# A Small Binder on the Strand-and-Helix Face of an AP2/ERF Domain Protein

The target is an AP2/ERF domain-containing protein, and the chain shown may be only one domain of it. AP2/ERF domains are best known as DNA-binding modules in plant transcription factors.

Target: MLTVDETALLCLIQEYLYVDITSTTGLRWKKAPRARTPVGAEAFTSKSNGGYYHGALRGRDLKAHRVVFALTNGCFPPVVDHINGQRDDNRPENLRAANVLINNHNRGAKGYYPFRGGYMARIAANGKQVYLGVYPTENEAREAYLAAKARLHPTAHTGRLT

The starting binder is a minibinder of 84 residues, built largely of β-strands.

Starting binder: QEKLSEKDQPEAIDAYRDKNGNLRVIMWFADGRVILFRIEGEPRYDPERNEWTVTEDLGEMRLTLIMFPLASGREVFAAQNEPQ

Predicted starting complex, target first:
């Protein structure tokens, strides 16, 4: 559910910007934000010391990858992460929603844990670690964990992952 | 293909299909390295388990990737990265 402020921001970025993977930043201007900015020019081309593209729109300084994610997915997660770790690679498939604020109340029972703004899932089998992926939501990570655990059932599937 | 030493244990491994259908693997390491590569081997299907398996030689490590469907039809990837 978007807040009122998030709805307004999404409308604003939809008015001025569009996703275009041929742009260095992933973004181009749909509407000129200032005099002398051509429509279709690459948008948000300034780069922070941390390697993130960013730009200004109506007095707001915005990160390019967060704008790409919002235009693609219609939401504003607290964090948007780069899957390959390259902070200037804003292709939509390289962006993942993240919520790093989830508490880790029970590590041994869950088999999934906060990781890079999402959740990683792992399960131990025969003394070995089995990696189950990294997921944007706790529910997806839990689903993967339970599915793998079911396949490691002692009667049919014990050790098959080895 | 990528080369790992026998000490290289990732913090996390993920897999996905790219826009061309290729299987890709991402590994994250505690020292900050991120490795992204394409699976080059041919997956083998096991009809008794309804799963696909592929193994990649990564130098001193061997990656085994297993893929199986959930009841919903969604595919789950499971990976082991072991010394060889």
């Amino acid at each position: 559910m978007l807040t009122v402020d998030e709805t307004a921001l999404l409308c604003l970025i939809q008015e001025y910007l569009y996703v275009d993977i041929t742009s260095t930043t992933g973004l181009r201007w749909k509407k000129a934000p200032r005099a002398r900015t051509p429509v279709g020019a690459e948008a948000f081309t300034s780069k922070s010391n941390g390697g993130y593209y960013h730009g200004a729109l109506r007095g707001r300084d915005l990160k390019a990858h967060r704008v790409v994610f919002a235009l693609t997915n219609g939401c504003f997660p607290p964090v948007v992460d780069h899957i390959n770790g390259q902070r200037d690679d804003n292709r939509p498939e390289n962006l993942r929603a993240a919520n790093v604020l989830i508490n880790n109340h029970n590590r041994g029972a869950k088999g999934y844990y906060p990781f890079r703004g999402g959740y990683m899932a792992r399960i131990a089998a025969n003394g070995k670690q089995v990696y189950l992926g990294v997921y944007p939501t706790e529910n997806e990570a839990r689903e993967a964990y339970l599915a793998a655990k079911a396949r490691l059932h002692p009667t049919a599937h014990t050790g098959r992952l080895t | 293909q990528e080369k790992l030493s026998e000490k290289d244990q990732p913090e996390a491994i993920d897999a996905y299909r790219d826009k061309n259908g290729n299987l890709r693997v991402i590994m994250w390491f505690a020292d900050g390295r991120v490795i992204l590569f394409r699976i080059e081997g041919e997956p083998r299907y096991d009809p008794e388990r309804n799963e696909w398996t592929v193994t990649e030689d990564l130098g001193e490590m061997r990656l085994t990737l297993i893929m199986f469907p959930l009841a919903s039809g969604r595919e789950v990837f499971a990976a082991q990265n072991e010394p060889q």

## The site

The binder sat against two neighbouring surfaces of the target. One was a stretch of strand running from Lys128 to Tyr135, with Phe115 and Met120 close by. The other was a helical face bearing Glu140, Glu143, Ala144, Ala147, Ala148 and Arg151. The site therefore mixed greasy patches, exposed backbone and charges of both signs.

The starting binder met the strands with its first strand. Its Ile13 paired backbone to backbone with the target's Gly133, and the side chain of its Asp14 hydrogen-bonded to the backbone of the target's Val134. Binder Trp28 lay over the target's Phe115, Arg116 and Val134. On the helical side, binder Phe68 rested on the target's Ala147 and Arg151, and binder Glu51 formed a salt bridge with that same arginine. Binder Glu82 did likewise with the target's Lys128.

Every structure and every outcome below was computed, and nothing was measured in a laboratory. Whether any of these designs binds is unknown.

## The N-terminal loop

The first candidate carried the mutations E2P, E6S and Q9E. Binder residues Glu2 and Glu6 had no steady contact with the target, while Gln9, in the loop before the first strand, only grazed the target's Tyr131. Together the mutations were predicted to be harmless, with no clear change in affinity, and the running best stayed as it was. The new Glu9 hydrogen-bonded to Tyr131, but the pose shifted, and both the packing of binder Pro10 on Tyr131 and the hydrogen bond from Asp14 were lost. Gain and loss may simply have cancelled.

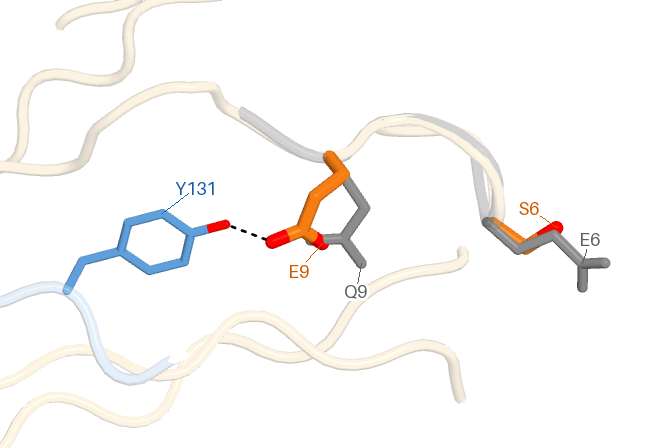
Q9E and E6S near the target's Tyr131, with the old side chains in gray, the new ones in orange and the target's residue in blue. These views use one predicted model apiece and draw its polar contacts as dashes; the discussion ignores those that don't recur across predictions.

The next candidate combined Q9E with D46S and N81L. Gln9 again had only its light touch on the target's Tyr131, and binder residues Asp46 and Asn81 made no steady contact. Predicted affinity was higher, so all three mutations were carried into the running best. Glu9 still did no more than graze Tyr131, and the other two new residues remained clear of the target. The contacts do not explain the gain, which belongs to the set and not to any one member.

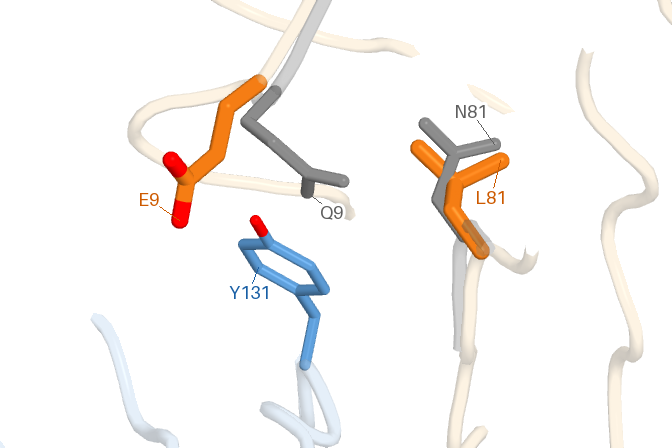
Q9E and N81L, with the target's Tyr131.

## The first strand and its partners

A12F, D14K, F68E and A78W came next, together. Binder Ala12 packed on the target's Phe115 and Met120. Asp14 lay on Gly133 and Val134 and hydrogen-bonded to the backbone of Val134. Phe68 covered the target's Ala147, Ala148 and Arg151, and Ala78 brushed several strand residues and Leu161. The combination was predicted to be severely harmful, and the running best was kept. The model found no placement it could trust, so the new contacts cannot be described. Large rings in place of two small alanines, and a charge in place of Phe68, plausibly spoiled the fit, though their shares cannot be separated.

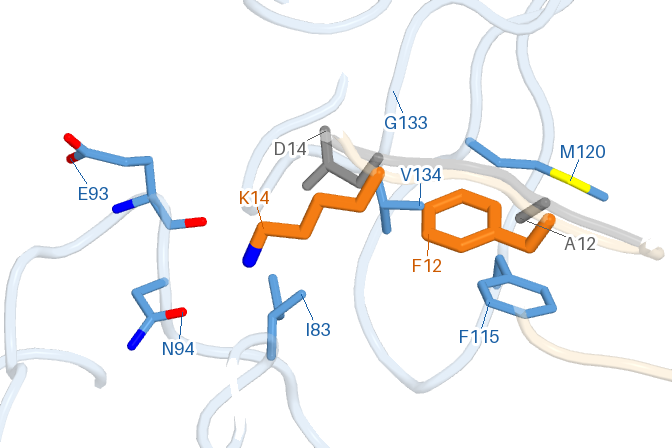
A12F and D14K, with target residues including Phe115, Met120, Gly133 and Val134.

Another candidate changed charge at four places: E11K, D14I, E51L and E82R. Binder Glu11 had packed on the target's Phe115 and hydrogen-bonded through its backbone to Arg122. Asp14 held its usual place at Val134, while Glu51 and Glu82 made salt bridges with Arg151 and Lys128. Predicted affinity was far lower, and the candidate was set aside. Ile14 did pack on the target's Phe115, Met120 and Val134, and binder Arg74 gained a salt bridge with Glu140. But Leu51 merely skimmed Arg151, Arg82 sat near the like-charged Arg160, and the backbone pairing of Ile13 with Gly133 disappeared. The likeliest cause is the loss of opposite charges facing a basic part of the target.

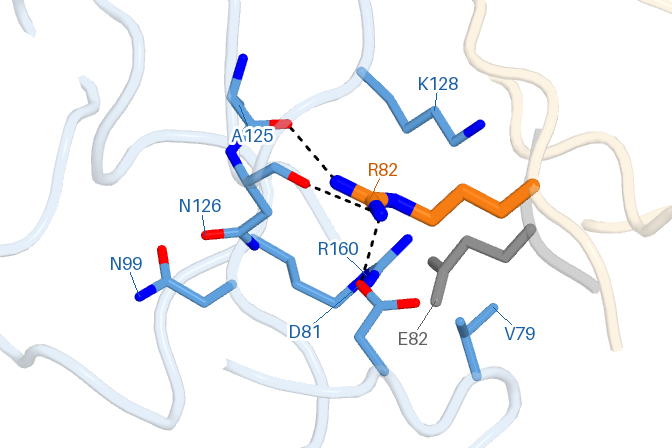
E82R, with target residues including Lys128 and Arg160.

The charge at position 51 was tested again in a candidate with E9K, E51P and S72T. Binder Glu9 grazed the target's Tyr131, Glu51 held its salt bridge with Arg151, and Ser72 lightly touched Glu143. This set was predicted to impair binding, and the running best did not change. None of the three new residues kept a steady contact. Binder Arg49 also lost its backbone hydrogen bond to Arg151, and Val76 came away from the target's Ala144. Proline carries no charge to answer Arg151, which probably contributed.

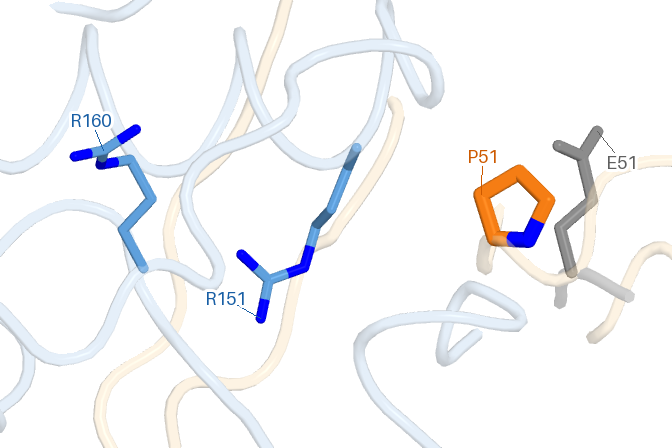
E51P, with the target's Arg151 and Arg160.

## The last two strands

The mutations L70Y, R74H, A78F and Q80L fell on the binder's sixth and seventh strands. Leu70 had packed on the target's Glu143, and Arg74 had formed a salt bridge with it. Ala78 brushed Val130, Tyr131, Leu132 and Leu161, and Gln80 skimmed the strand from Lys128 to Val130. Predicted affinity was much lower, so none of the four was kept. Yet contact had grown in places: Phe78 packed on five target residues, among them Val130, Leu132 and Ala148, and Leu80 packed on Lys128. His74, however, touched nothing steadily, and binder Phe68 lost its hold on Ala148. More contact did not mean a better predicted interface. Perhaps the bulky ring at position 78 pushed the binder out of its preferred pose.

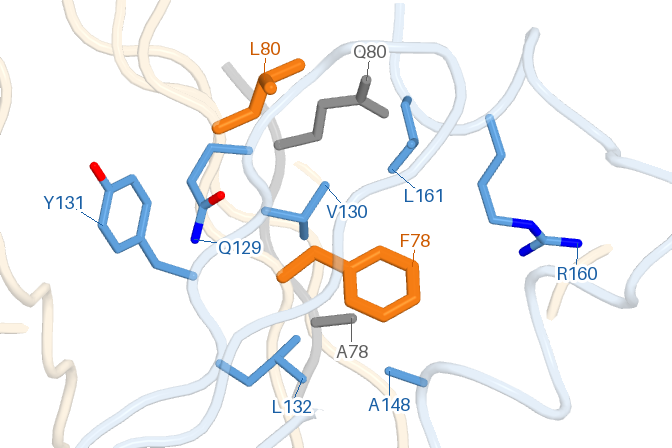
A78F and Q80L, with target residues including Val130, Tyr131, Leu132 and Ala148.

L70F and A79L formed a smaller set in the same region. Leu70 packed on the target's Glu143, while binder Ala79 paired backbone to backbone with Tyr131. The pair was predicted to be harmful, and the running best stood. Phe70 reached both Glu143 and Ala147, and Leu79 kept the backbone pairing while adding side-chain packing on Tyr131. Even so, the pose moved and Val76 lost its contact with the target's Ala144. Added bulk may have cost more in fit than it returned in contact.

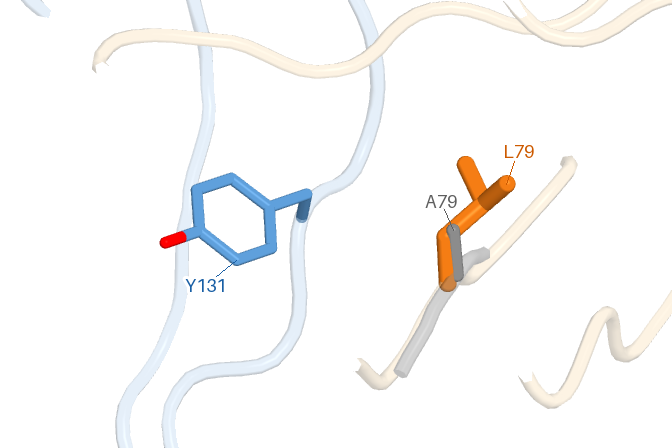
A79L, with the target's Tyr131.

Q80L then reappeared in different company, with E9L, R24Q and L36E. Glu9 and Gln80 had only light contacts with the target's strand, and binder residues Arg24 and Leu36 had no steady ones. Predicted affinity was essentially unchanged, and the running best was retained. Leu80 packed on the target's Lys128, while the other three new residues touched nothing steadily. Since Q80L was tolerated here, it is unlikely to account by itself for the heavy loss in the earlier set that contained it.

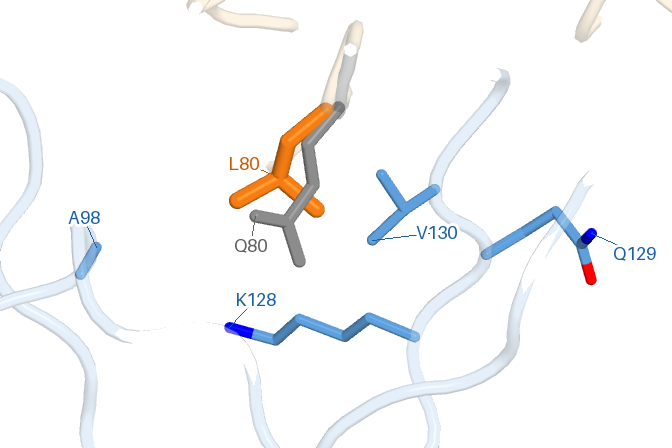
Q80L, with target residues including Lys128, Gln129 and Val130.

## The first strand and the acidic contacts

I13V, L36E and E51D were mostly conservative changes. Binder Ile13 packed on the target's Tyr131 and paired through its backbone with Gly133, Glu51 held Arg151, and Leu36 made no steady contact. The candidate was predicted to be harmless but no improvement, so its mutations were not carried forward. Val13 kept both of its predecessor's contacts, and Asp51 kept the salt bridge. Similar shape at one position and the same charge at the other probably explain the tolerance.

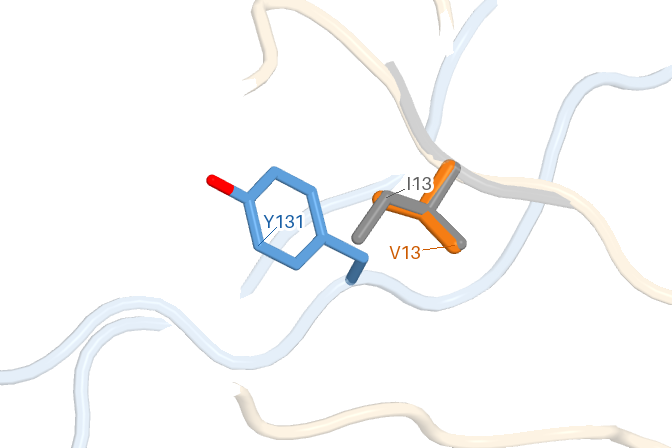
I13V, with the target's Tyr131.

D14Q, P69K and E82Q made up another candidate. Asp14 had its packing and its hydrogen bond at the target's Val134, Pro69 grazed Arg151, and Glu82 held Lys128 in a salt bridge. The set was predicted to impair binding, and the running best remained. Gln14 still hydrogen-bonded to the backbone of Val134 but packed only on Gly133. Gln82 barely reached Lys128, and in the shifted pose binder residues Arg49 and Glu51 both lost their bonds to Arg151. Neutral glutamine cannot form a salt bridge with lysine, a likely part of the loss.

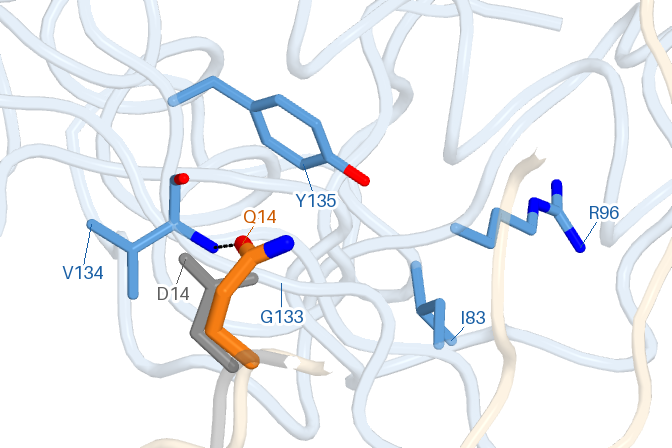
D14Q, with target residues including Gly133, Val134 and Tyr135.

## Position 80 and its surroundings

In the next candidate, S5A, E6S and I35L lay at positions without steady target contact, while Q80I replaced the glutamine that skimmed the target's Lys128, Gln129 and Val130. Predicted affinity was higher, and all four mutations joined the running best. Ile80 now packed on Val130. A greasy side chain against a greasy valine is a sensible match and may have helped, but the other three changes cannot be ruled out as contributors.

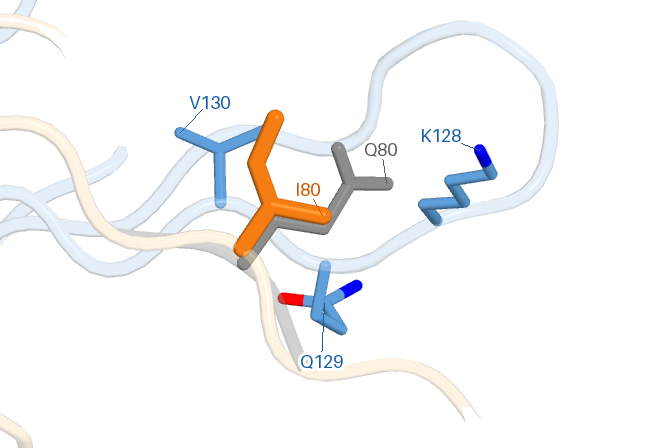
Q80I, with the target's Lys128, Gln129 and Val130.

I80V followed, alongside R17Q, E51D and S72P. Ile80 packed on the target's Val130, Glu51 held Arg151, Ser72 lightly touched Glu143, and binder Arg17 had no steady contact. The combination was predicted to be harmful, leaving the running best in place. Val80 still packed on Val130, Asp51 kept its salt bridge, and binder Phe77 even gained packing on Leu132 and Gly133. Pro72 lost the touch on Glu143. These contacts do not clearly account for the drop.

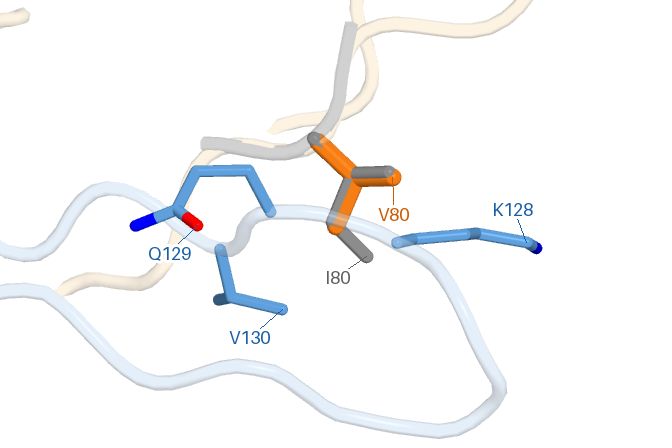
I80V, with the target's Lys128, Gln129 and Val130.

## The turn between the first two strands

A15G and L23P sat in the binder's first and second strands, where neither Ala15 nor Leu23 touched the target steadily. The pair was predicted to improve binding and became part of the running best. Gly15 and Pro23 made no steady contact either, but the pose shifted slightly around them. Binder Ser72 now hydrogen-bonded to the target's Glu143, and Arg74 packed on Tyr135. The benefit, if real, was probably indirect, arriving through the way the binder settled.

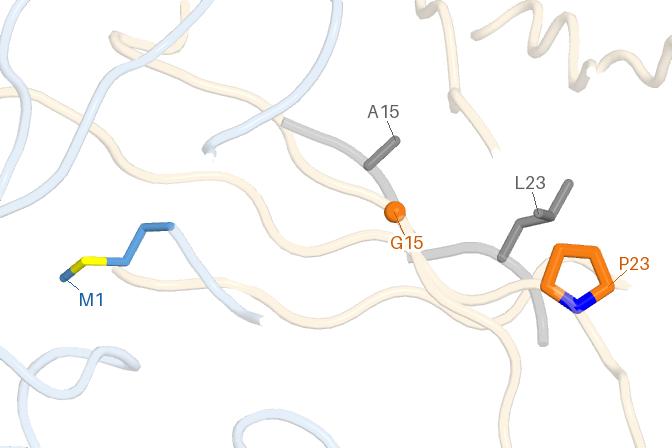
A15G and L23P, with the target's Met1.

## The helical face

F68Q, A71K, S72Y and F77L were tried together. Phe68 covered the target's Ala147, Ala148 and Arg151, and Ser72 hydrogen-bonded to Glu143. Ala71 and Phe77 had only light contacts. Predicted affinity was far lower, and the running best was unchanged. Gln68 and Lys71 had no steady contact, Tyr72 only skimmed Glu140 and Glu143, and Leu77 stayed a light neighbour. Ile13 lost its backbone pairing with Gly133, and Arg49 lost its hydrogen bonds to Arg151. Polar glutamine is a poor substitute for a ring resting on alanines, the likeliest single weakness in the set.

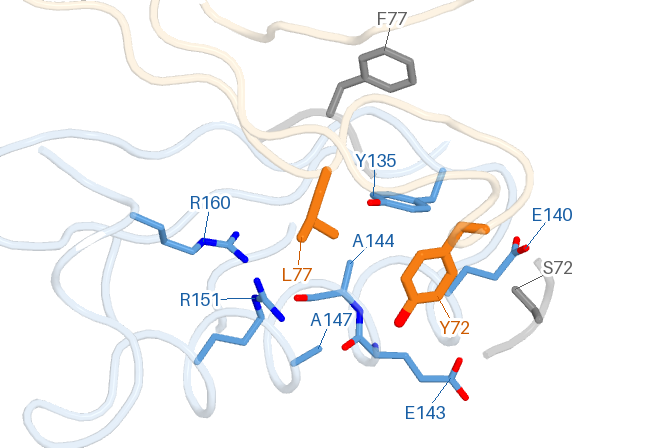
S72Y and F77L, with target residues including Glu140, Glu143, Ala147 and Arg151.

A gentler change at position 68, F68Y, was joined by E11H and L70P. Glu11 packed on the target's Phe115, Phe68 on Ala147, Ala148 and Arg151, and Leu70 on Glu143 and Ala144. The three were predicted to be strongly harmful, and none was adopted. His11 still packed on Phe115, but Tyr68 kept only Arg151 and Pro70 touched nothing steadily. The same bonds from Ile13 and Arg49 vanished as before. Losing greasy cover over the helix's alanines probably mattered.

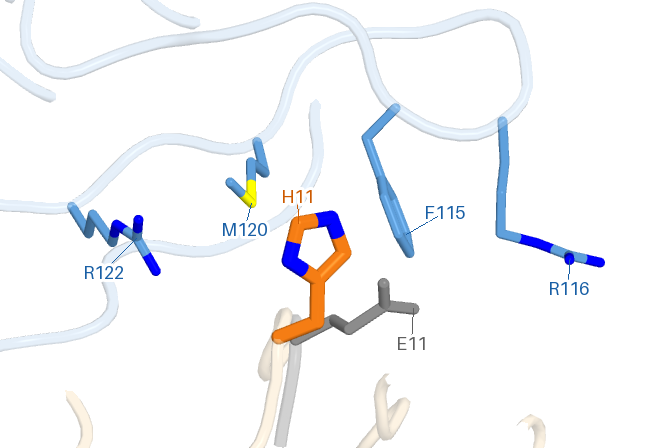
E11H, with the target's Phe115, Arg116, Met120 and Arg122.

## Both edges of the sheet

D14E, F77Y, A79L and E82I touched both of the binder's edge strands. Asp14 packed on the target's Gly133 and Val134 and bonded to the backbone of Val134. Phe77 made light contacts, Ala79 paired with Tyr131, and Glu82 packed on Lys128 and held it in a salt bridge. Predicted affinity was lower, and the running best was kept. Glu14 still packed but no longer made the hydrogen bond, and Ile82 only grazed Leu161. Leu79 kept its backbone pairing. Binder Glu51 and Arg74 picked up salt bridges with Arg160 and Glu143, which evidently did not compensate. The longer acid at position 14 may be a poorer fit than aspartate.

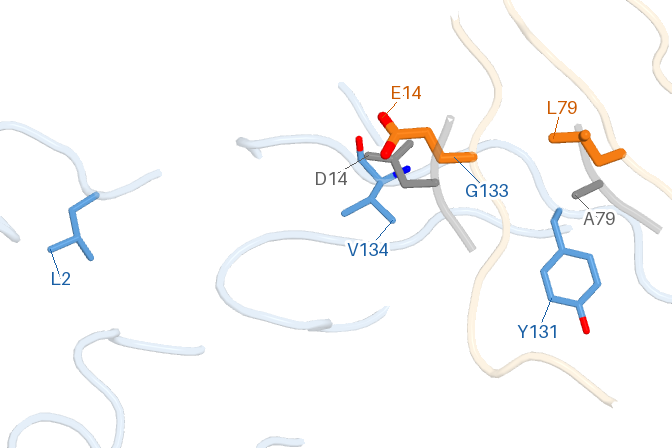
D14E and A79L, with the target's Leu2, Tyr131, Gly133 and Val134.

D14V, W28Q, L36S and R74L removed several kinds of contact at once. Asp14 had its place at the target's Val134, and Trp28 spanned Phe115, Arg116 and Val134. Arg74 packed on Tyr135 and formed a salt bridge with Glu140, while Leu36 grazed Gln14. The candidate was predicted to be severely harmful, so the running best held. No reliable placement emerged, and any new contacts are unknown. Giving up a broad aromatic surface and two polar anchors together is a reasonable explanation.

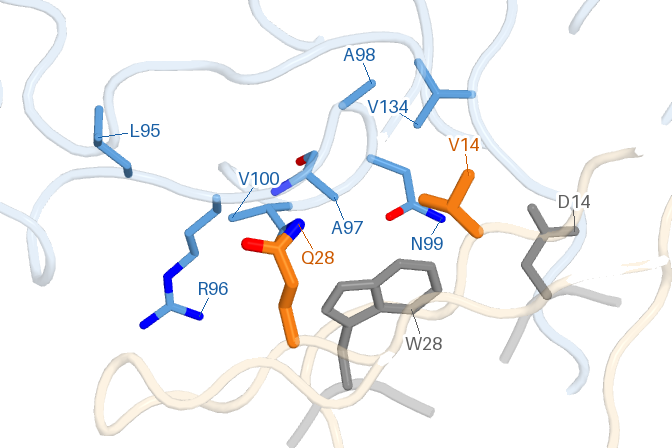
W28Q and D14V, with target residues including Val134.

The last candidate brought D14Q back with A71G, A78G and A79P. Asp14 and Ala79 made their usual bonds to Val134 and Tyr131 of the target, while Ala71 and Ala78 had light contacts. Predicted affinity was far lower, and the mutations were rejected. Again the model gave no dependable pose. Proline generally suits a paired strand badly, so A79P is a plausible culprit, though not an isolated one.

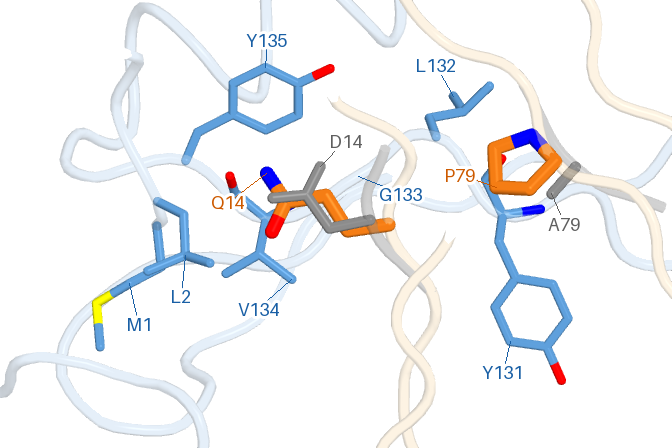
D14Q and A79P, with target residues including Tyr131, Gly133 and Val134.

The overall best was therefore the running best that had stood since A15G and L23P were added. It differs from the starting binder by S5A, E6S, Q9E, A15G, L23P, I35L, D46S, Q80I and N81L, and its predicted affinity is far higher.

Best binder: QEKLASKDEPEAIDGYRDKNGNPRVIMWFADGRVLLFRIEGEPRYSPERNEWTVTEDLGEMRLTLIMFPLASGREVFAAILEPQ

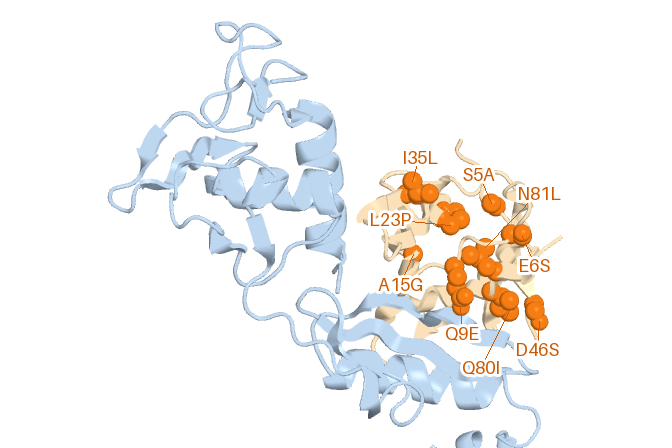
The whole complex, with the target in pale blue, the binder in pale orange, and the side chains that differ from the starting binder as orange spheres.

## What this target wants from a binder

The predictions favor a binder whose first strand lies along the target's strand at Tyr131 to Val134. Position 13 wants a branched greasy residue, isoleucine or valine. Position 14 favors aspartate: lysine, isoleucine, glutamine, glutamate and valine all appeared only in losing sets, though never alone. Tryptophan at 28 covers Phe115 and its neighbours, and its one replacement came in a losing set.

Against the target's basic residues, acids are favored. Glutamate at 51 answers Arg151, and aspartate can preserve that bond, whereas leucine and proline cannot. Glutamate at 82 answers Lys128; arginine, glutamine and isoleucine there all accompanied losses. Arginine at 74 suits the acidic side of the helix, near Glu140 and Glu143.

Over the helix's alanines, phenylalanine at 68 and leucine at 70 look best, and even tyrosine at 68 came with a large loss. Small alanines at 78 and 79 are favored over both bulkier residues and glycine or proline. At 80, isoleucine is the most promising choice, with leucine tolerated in one setting.

What to avoid is bulk where strands sit close, lost or reversed charge opposite arginine and lysine, and polar groups over the alanines. Much of the predicted gain also came in sets dominated by residues that never touch the target, so positions outside the interface deserve attention too. Because most mutations were tested in groups, these preferences are guides to further testing, not settled rules.